Tuning a minibinder against a Sellimonas DUF1653 protein

The surface covered by the starting binder was a helical patch on a DUF1653 domain-containing protein from Sellimonas. Leucines and a valine formed its greasy centre, and serines, glutamines and acidic side chains lined its rim. The binder was a 75-residue miniprotein that met this patch with a helix and a strand. All the structures here were predicted, and every verdict on binding came from scoring their interfaces rather than from an experiment.

Target sequence: MGREIPEKGQYYRHFEGEIYRILAVARHTETLEELVIYEGMYGDHPVYAKPLPMFMSKAEPGKFPESSQEYLFEKIAEPNEGCPFQPDRKEGKSHEDDEKSVQLLLAFLELGKNEEKLAFLQRHRSELDDQLLESIAQSLDFTEKSGDLYFRILDIEKYLQTLIKYERRR

Starting binder: RLRILLRLLSRREGELEYELEVRDVDEDGNPVASMRVRFRVSARRGGVKSAIFMIIQLVVRLYRRMRRARRRRAQ

This is the structural model for those sequences.
């Protein structure tokens, strides 16, 4: 009937088959909306966030007819397939770089004008990493191509130049 | 003007708690609207950076949608 609220440390299977682990349930202090924060138990353990009602929702009928799962995410007792036993993913000496990357993201998101965003990217090219650039692209609703970091940066800058050109013609 | 603040609230035994605040300020620098979210992240497994980035993106995107809706009403 009523489903349990996800709790940190629990594992869930997405109806597409991938396994996720709950990292946190966050609360929006203004609206009191709760967000489920979870990581994929694959690859580099990508982290996602989804509003609690959406996380608890039913899977769309017919989207994956091979799935026997009623809900988008269903709780499982332990991971038992598709994901190796907890890989050792110790980062070397990346703590300082992580803090810098967070501050760069915050600074970028504060910018209102596309000209400022372009200048920011040009100024900080050597300080961008894959995750930071991915977040920047998402903030611009820009669909990235797979590829070398340098060319991904240039692609985003070109996109911004195009946006700036259209703004000036008005 | 948008201002975005991330603050570490506590750190214990591989768990970090943050507060993210997105605020809009007027020409004089006074806050006119804001959104705050608190969340915890496990530092034991890596992925803290990814979690923080994801949450920042979701909150800012939500805030901008709300701000856009407000501006349409105000015009």
């Amino acid at each position: 009937m009523g489903r349990e609220i996800p709790e940190k440390g629990q594992y869930y299977r997405h109806f597409e088959g991938e396994i996720y682990r709950i990292l946190a349930v966050a609360r929006h202090t203004e609206t009191l909306e709760e967000l489920v924060i979870y990581e994929g138990m694959y690859g580099d353990h990508p982290v996602y966030a989804k509003p609690l009602p959406m996380f608890m929702s039913k899977a769309e009928p017919g989207k994956f007819p091979e799935s026997s799962q009623e809900y988008l995410f269903e709780k499982i007792a332990e991971p038992n397939e598709g994901c190796p036993f907890q890989p050792d993913r110790k980062e070397g000496k990346s703590h300082e770089d992580d803090e810098k990357s967070v501050q760069l993201l915050l600074a970028f998101l504060e910018l209102g004008k596309n000209e400022e965003k372009l200048a920011f990217l040009q100024r900080h090219r050597s300080e961008l990493d894959d995750q930071l650039l991915e977040s920047i692209a998402q903030s611009l609703d820009f669909t990235e191509k797979s590829g070398d970091l340098y060319f991904r940066i240039l692609d985003i800058e070109k996109y911004l130049q195009t946006l700036i050109k259209y703004e000036r013609r008005r | 003007r948008l201002r975005i603040l991330l603050r570490l609230l506590s750190r214990r035994e591989g768990e970090l708690e943050y507060e993210l605040e997105v605020r809009d300020v007027d020409e004089d620098g006074n806050p006119v609207a804001s959104m705050r979210v608190r969340f915890r992240v496990s530092a034991r497994r890596g992925g803290v950076k990814s979690a923080i980035f994801m949450i920042i993106q979701l909150v800012v995107r939500l805030y901008r949608r709300m701000r856009r809706a407000r501006r349409r009403r105000a015009q």

On the binder's helix, Ile52, Phe53 and Ile56 faced the hydrophobic centre, while Lys49, Gln57, Arg61 and Arg64 made polar contacts around it. Ile4, on the first strand, rested against the target's Leu106, Leu109 and Glu110. Each round added mutations to the best design so far, called the template, and was judged against it.

Round 1 tried V37Q/V60L. The binder's Val37, on the third strand, had no lasting contact with the target, and Val60, on the helix, just grazed the target's Leu109. Predicted binding stayed about the same. The pose shifted and the longer Leu60 settled against Leu109, with no net benefit, while Gln37 found no partner. The template was kept.

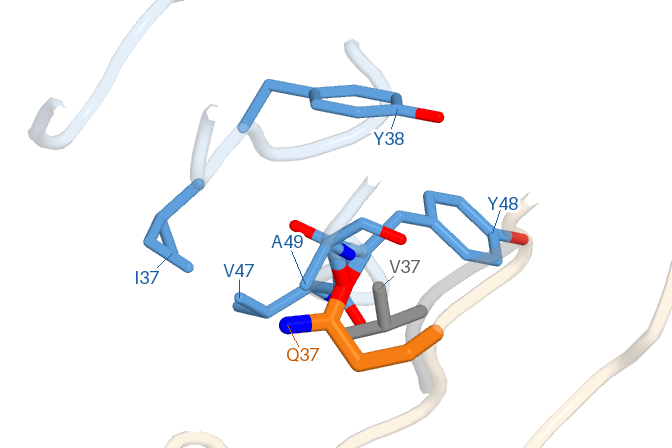
V37Q near the target's Ile37, Tyr38 and Val47, with the old binder laid onto the new pose (old side chain gray, new one orange, target residues blue). Throughout, dashed lines are the polar contacts of just the one model drawn; some don't hold up in repeat predictions, and the text doesn't count them.

Round 2 paired M35N/F53N. Met35 lay outside the interface on the third strand, whereas Phe53 nestled among the target's Ser101, Val102, Leu105, Gln131 and Leu132. The variant was a far poorer predicted binder and could not be placed reliably on the target. A small, polar asparagine probably left that largely hydrophobic pocket unfilled, although the two mutations were not tested apart.

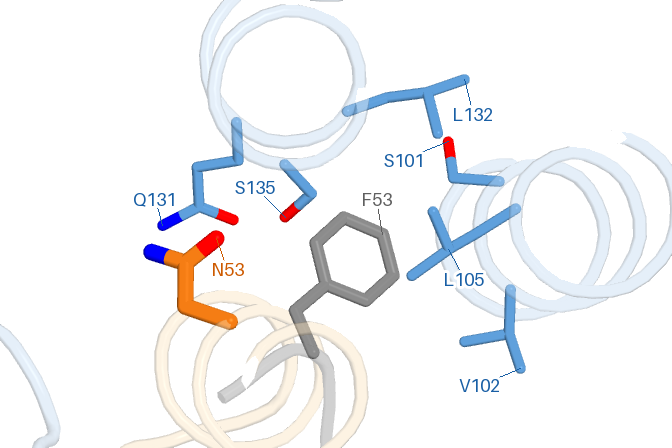
F53N among the target's Val102, Leu105 and Leu132, with the variant laid onto the template's pose.

In round 3, V37S/A51V altered a strand residue and a helix residue, neither in steady contact with the target. Predicted binding was essentially unchanged, so the template stayed. The new side chains also remained unengaged. The binder's Ile52 lost its contact with the target's Val102, which suggested that this contact was dispensable.

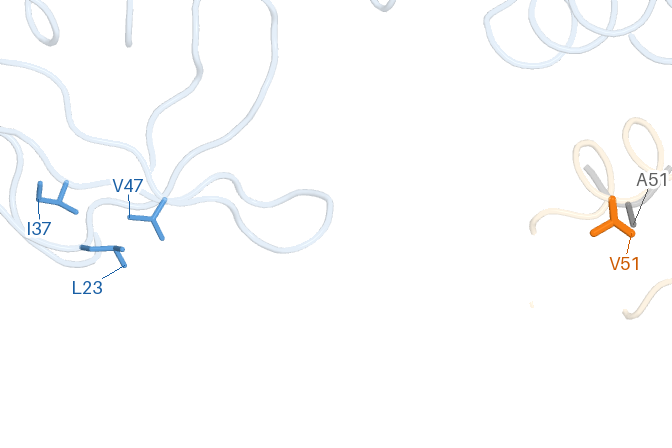
A51V, shown with the target's Leu23, Ile37 and Val47.

Round 4 introduced L6E/F53K. Leu6, on the first strand, brushed the target's Val102 and Leu106, and Phe53 occupied the pocket by Leu105 and Leu132. Predicted binding was much weaker, and no dependable pose emerged. Both mutations put charge next to nonpolar surface, where shedding water is costly, so either could have been responsible.

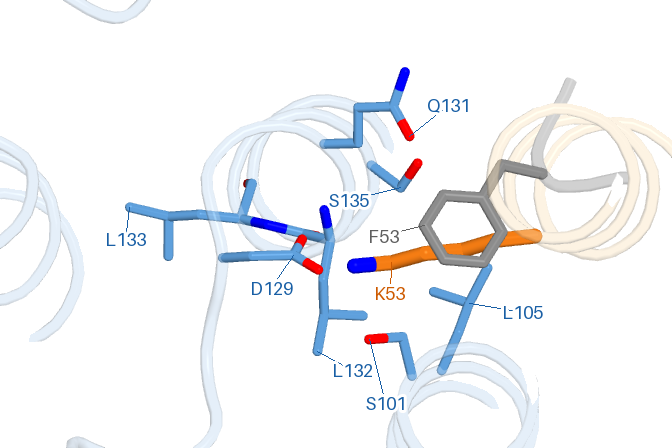
F53K near the target's Leu105, Asp129 and Leu132, with the variant laid onto the template's pose.

Round 5 tested R38Y/F53W, changing Arg38, which made no regular contact from the third strand, and the pocket residue Phe53. This design was expected to be a far weaker binder. It gave no trustworthy complex to inspect. Tryptophan is still aromatic and hydrophobic, so its larger, rigid ring may simply not have fitted, though R38Y could have contributed.

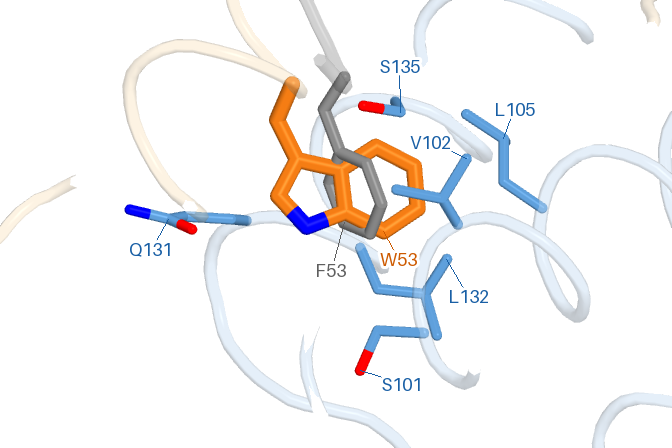
F53W, shown with the target's Ser101, Leu105, Gln131 and Leu132.

Round 6 made L6D/S34T. Leu6 lightly touched the target's Val102 and Leu106, and Ser34, on the third strand, had no steady partner. The result was a much poorer predicted binder with no well-defined pose. Since S34T was a mild change, aspartate was the likelier cause. As with glutamate in round 4, an acid here may have suited neither the nearby hydrophobic surface nor the binder's own fold.

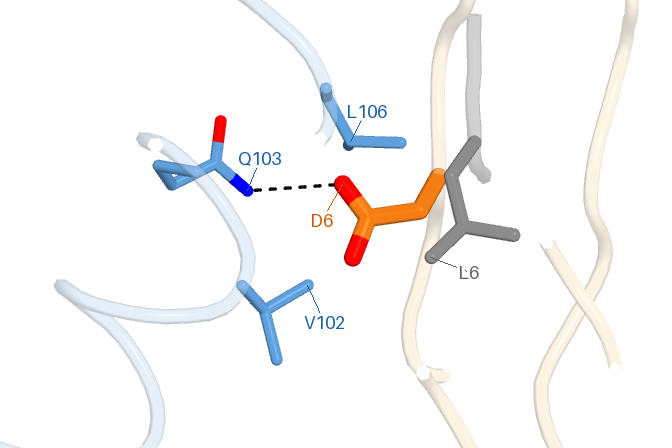
L6D beside the target's Val102, Gln103 and Leu106.

In round 7, R36Y/R45Y replaced arginines on the third strand and in a loop, both without lasting target contacts. The variant was neither a better nor a poorer predicted binder, and it was set aside. In a shifted pose, Tyr45 skimmed the target's Arg21, Glu39, His45 and Arg89, while Tyr36 stayed free. The binder's Gln57 moved its hydrogen bond from the Ser135 backbone to Gln138, Val60 leaned onto Leu109, and Ile52 left Val102. These gains and losses may have cancelled out.

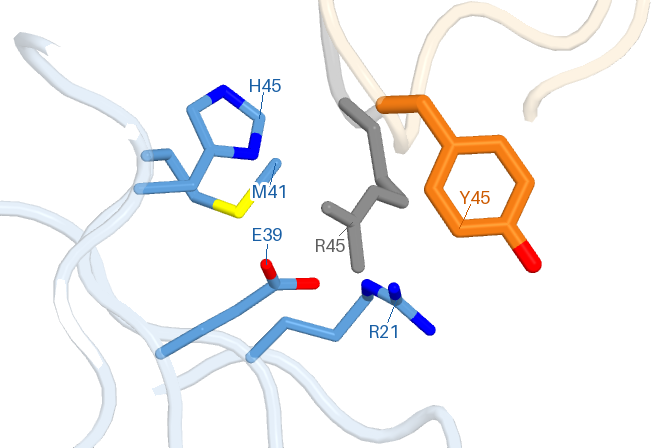
R45Y near the target's Arg21, Glu39 and His45, with the old binder laid onto the new pose.

Round 8 combined R3N/I56L. Arg3, on the first strand, made glancing contact with the target's Glu110, and Ile56 pressed against Leu105 and Leu106. Predicted binding became far weaker, leaving no reliable pose. Leucine has the same size as isoleucine but branches at a different carbon, so this spot may be sensitive to shape. Losing a positive charge near Glu110 was another possible cause.

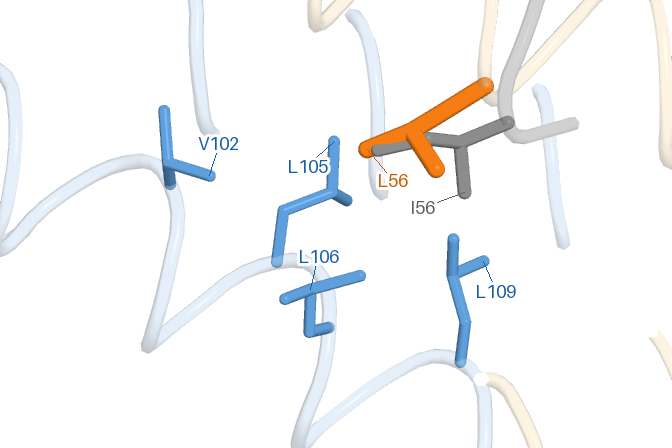
I56L, shown with the target's Val102, Leu105, Leu106 and Leu109.

Round 9 brought V48A/F53M, both on the helix. Val48 had no steady contact, and Phe53 sat in the pocket formed by the target's Ser101, Val102, Leu105, Gln131 and Leu132. The variant was a better predicted binder and became the template. Met53 reached the same pocket residues, and Ala48 stayed unengaged. Nearby, the binder's Met54 met Gln138, and Gln57 touched Leu109 and traded its hydrogen bond to Ser135 for one to Gln138, while Ile52 left Val102. Being both nonpolar and flexible, methionine may have fitted in a way that phenylalanine, tryptophan, asparagine and lysine could not. A share of the gain might still belong to V48A.

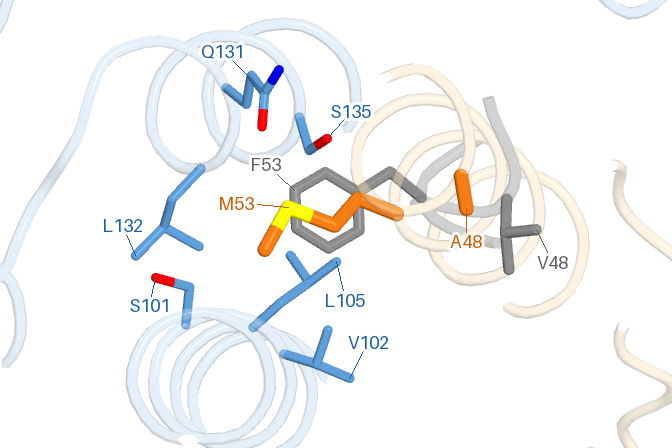
The V48A/F53M mutations, shown with the target's Ser101, Val102, Leu105, Gln131 and Leu132.

Round 10 applied S50L/V60I to the helix. Ser50 grazed the target's Gln131, and Val60 now rested on Leu109. This variant was expected to be a weaker binder and was dropped. Leu50 only brushed Gln131 and Glu134, and Ile60 stayed on Leu109. The binder's Lys49, Ile52 and Met53 gained contacts, but Gln57 lost Leu109 and its hydrogen bond to Gln138, and Met54 lost the target's Val47. A leucine on the polar rim, or extra bulk at position 60, may have seated the helix less well.

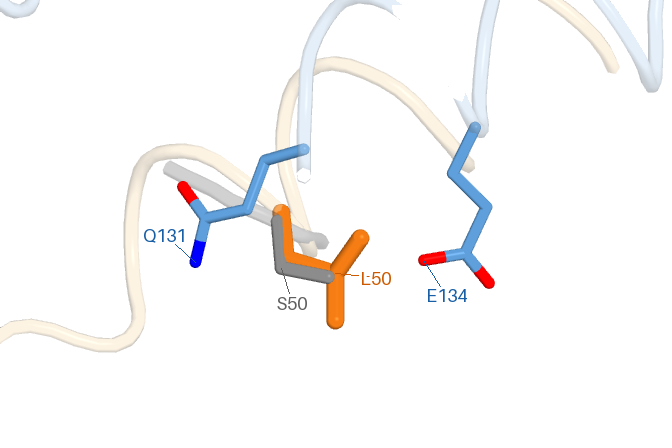
S50L next to the target's Gln131 and Glu134.

Round 11 tried R36W/M66D. In this template, Arg36 lightly touched the target's Arg27 and Thr29, and Met66, on the helix, lay against His28. Predicted binding hardly moved, and the template was retained. Trp36 settled on Thr29, with hydrogen bonding between their backbones, while Asp66 lost touch with the target. One peripheral contact seemed to have been exchanged for another.

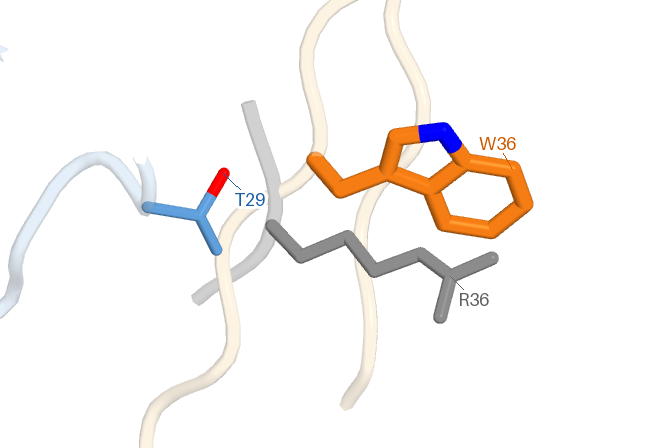
R36W beside the target's Thr29.

Round 12 tested L8Y/Q57V. Leu8, on the first strand, had no regular partner. Gln57 lay against the target's Leu109, Ser135, Gln138 and Ser139 and formed a hydrogen bond to Gln138. Predicted binding was stronger, and both mutations were carried forward. The binder took a different pose, with Tyr8 just reaching Pro84 and Val57 contacting Leu105, Ser135, Gln138 and Ser139. A compact nonpolar side chain reaching Leu105 may have been worth more than the hydrogen bond, but the paired mutation and new pose left the credit uncertain.

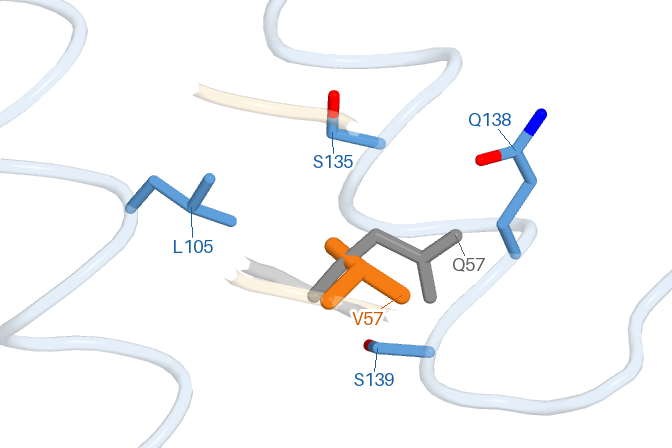
Q57V among the target's Leu105, Ser135, Gln138 and Ser139, with the old binder laid onto the new pose.

In round 13 the mutations were I4D/E13I. Ile4 lay across the target's Leu106, Leu109 and Glu110, with a backbone hydrogen bond to Glu110, while Glu13 sat in a loop without steady contact. The design was a far poorer predicted binder, and its position on the target was unresolved. Aspartate would remove hydrophobic packing and put a negative charge beside Glu110, making I4D the likelier cause, although E13I could not be cleared.

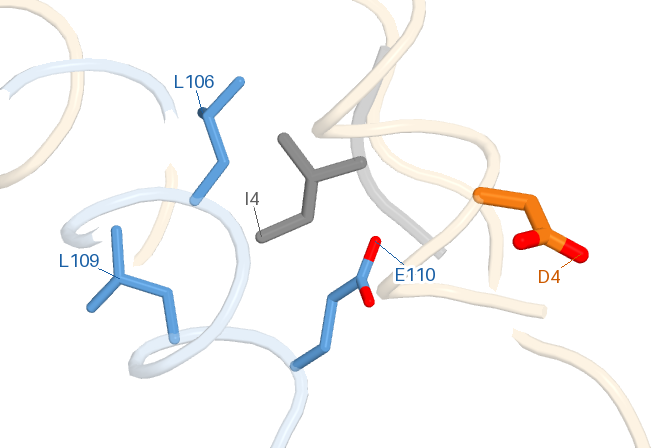
I4D by the target's Leu106, Leu109 and Glu110, with the variant laid onto the template's pose.

Round 14 made L2M/K49L. Leu2, on the first strand, skimmed the target's Leu109 and Glu110. Lys49 formed salt bridges with Asp98 and Asp129 and a hydrogen bond with Ser101. The variant was expected to be a stronger binder and took over as the template. Met2 kept the same light contacts, while Leu49 tucked against Phe85, Asp98 and Gln131 and made a backbone hydrogen bond to Gln131. Exposed salt bridges often contribute little because water competes for them, so packing against Phe85 may have been the better trade. The effect of L2M was not isolated.

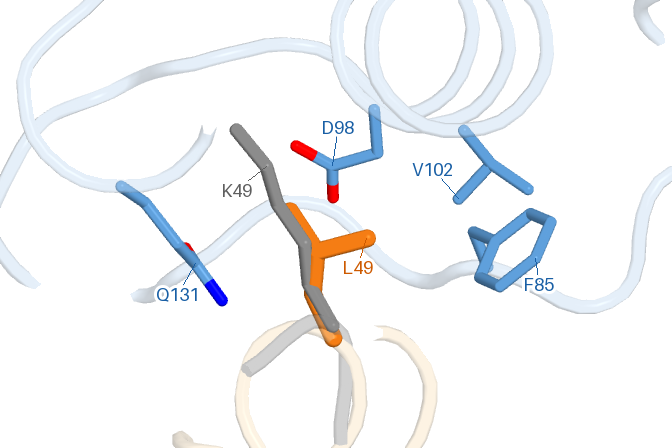
K49L near the target's Phe85, Asp98 and Gln131, with the old binder laid onto the new pose.

Round 15 paired L16F/V59L. Leu16, on the second strand, brushed the target's Pro84, and Val59, on the helix, had no lasting contact. Predicted binding was about the same, so neither mutation was kept. Neither new side chain engaged the target. The binder's Ser50 gained contact with Gln131 as Ile56 lost Leu105, perhaps an even exchange.

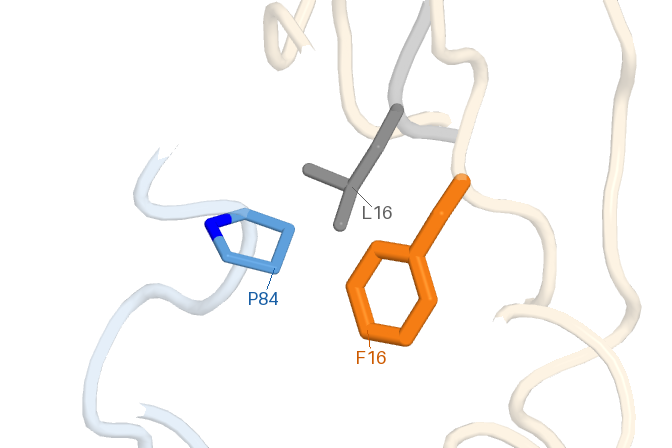
L16F, shown with the target's Pro84.

The best design overall came from round 14 and carried L2M/L8Y/V48A/K49L/F53M/Q57V. It was a far better predicted binder than the starting design, and its interface was modelled with confidence.

Final binder: RMRILLRYLSRREGELEYELEVRDVDEDGNPVASMRVRFRVSARRGGALSAIMMIIVLVVRLYRRMRRARRRRAQ

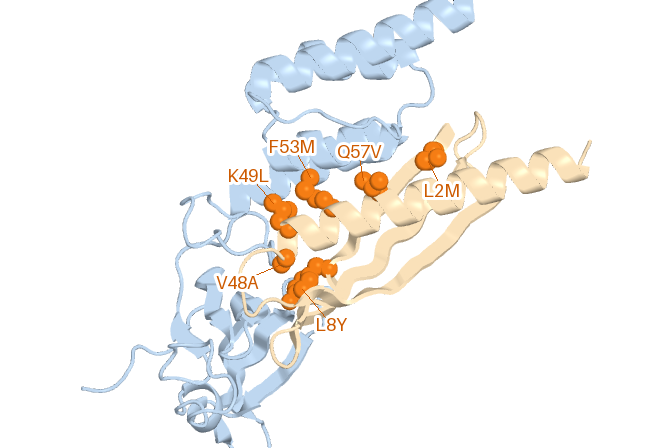
The whole final complex, with the target in pale blue, the binder in pale orange and the side chains that differ from the start as orange spheres.

Against this target, the predictions favored a well-fitted nonpolar face on the binder's helix. That meant leucine at 49 against the target's Phe85, flexible methionine at 53 in the pocket by Leu105 and Leu132, isoleucine at 56 over Leu105 and Leu106, compact valine at 57 by Leu105 and Ser135, and valine at 60 on Leu109. On the first strand, they favored keeping Ile4, with its backbone hydrogen bond to Glu110, and a nonpolar residue at 6.

Around that centre, the best model used aromatic and charged side chains. The binder's Tyr8 lay against the target's Tyr42 and Pro84, and Tyr18 against Pro84 and Phe85. The binder's Arg7, Arg44 and Arg61 paired with the target's Asp44, Glu66 and Asp141, respectively, though no round tested those salt bridges.

Because mutations came in pairs, each lesson about a single position remains an inference. With that caution, the predictions argued against acids at 4 or 6, against polar, charged or oversized residues at 53, and against assuming that leucine could stand in for Ile56. Changes at the periphery alone did little, and the favored designs were those that covered the target's leucine-rich patch with hydrophobic side chains of suitable size and shape.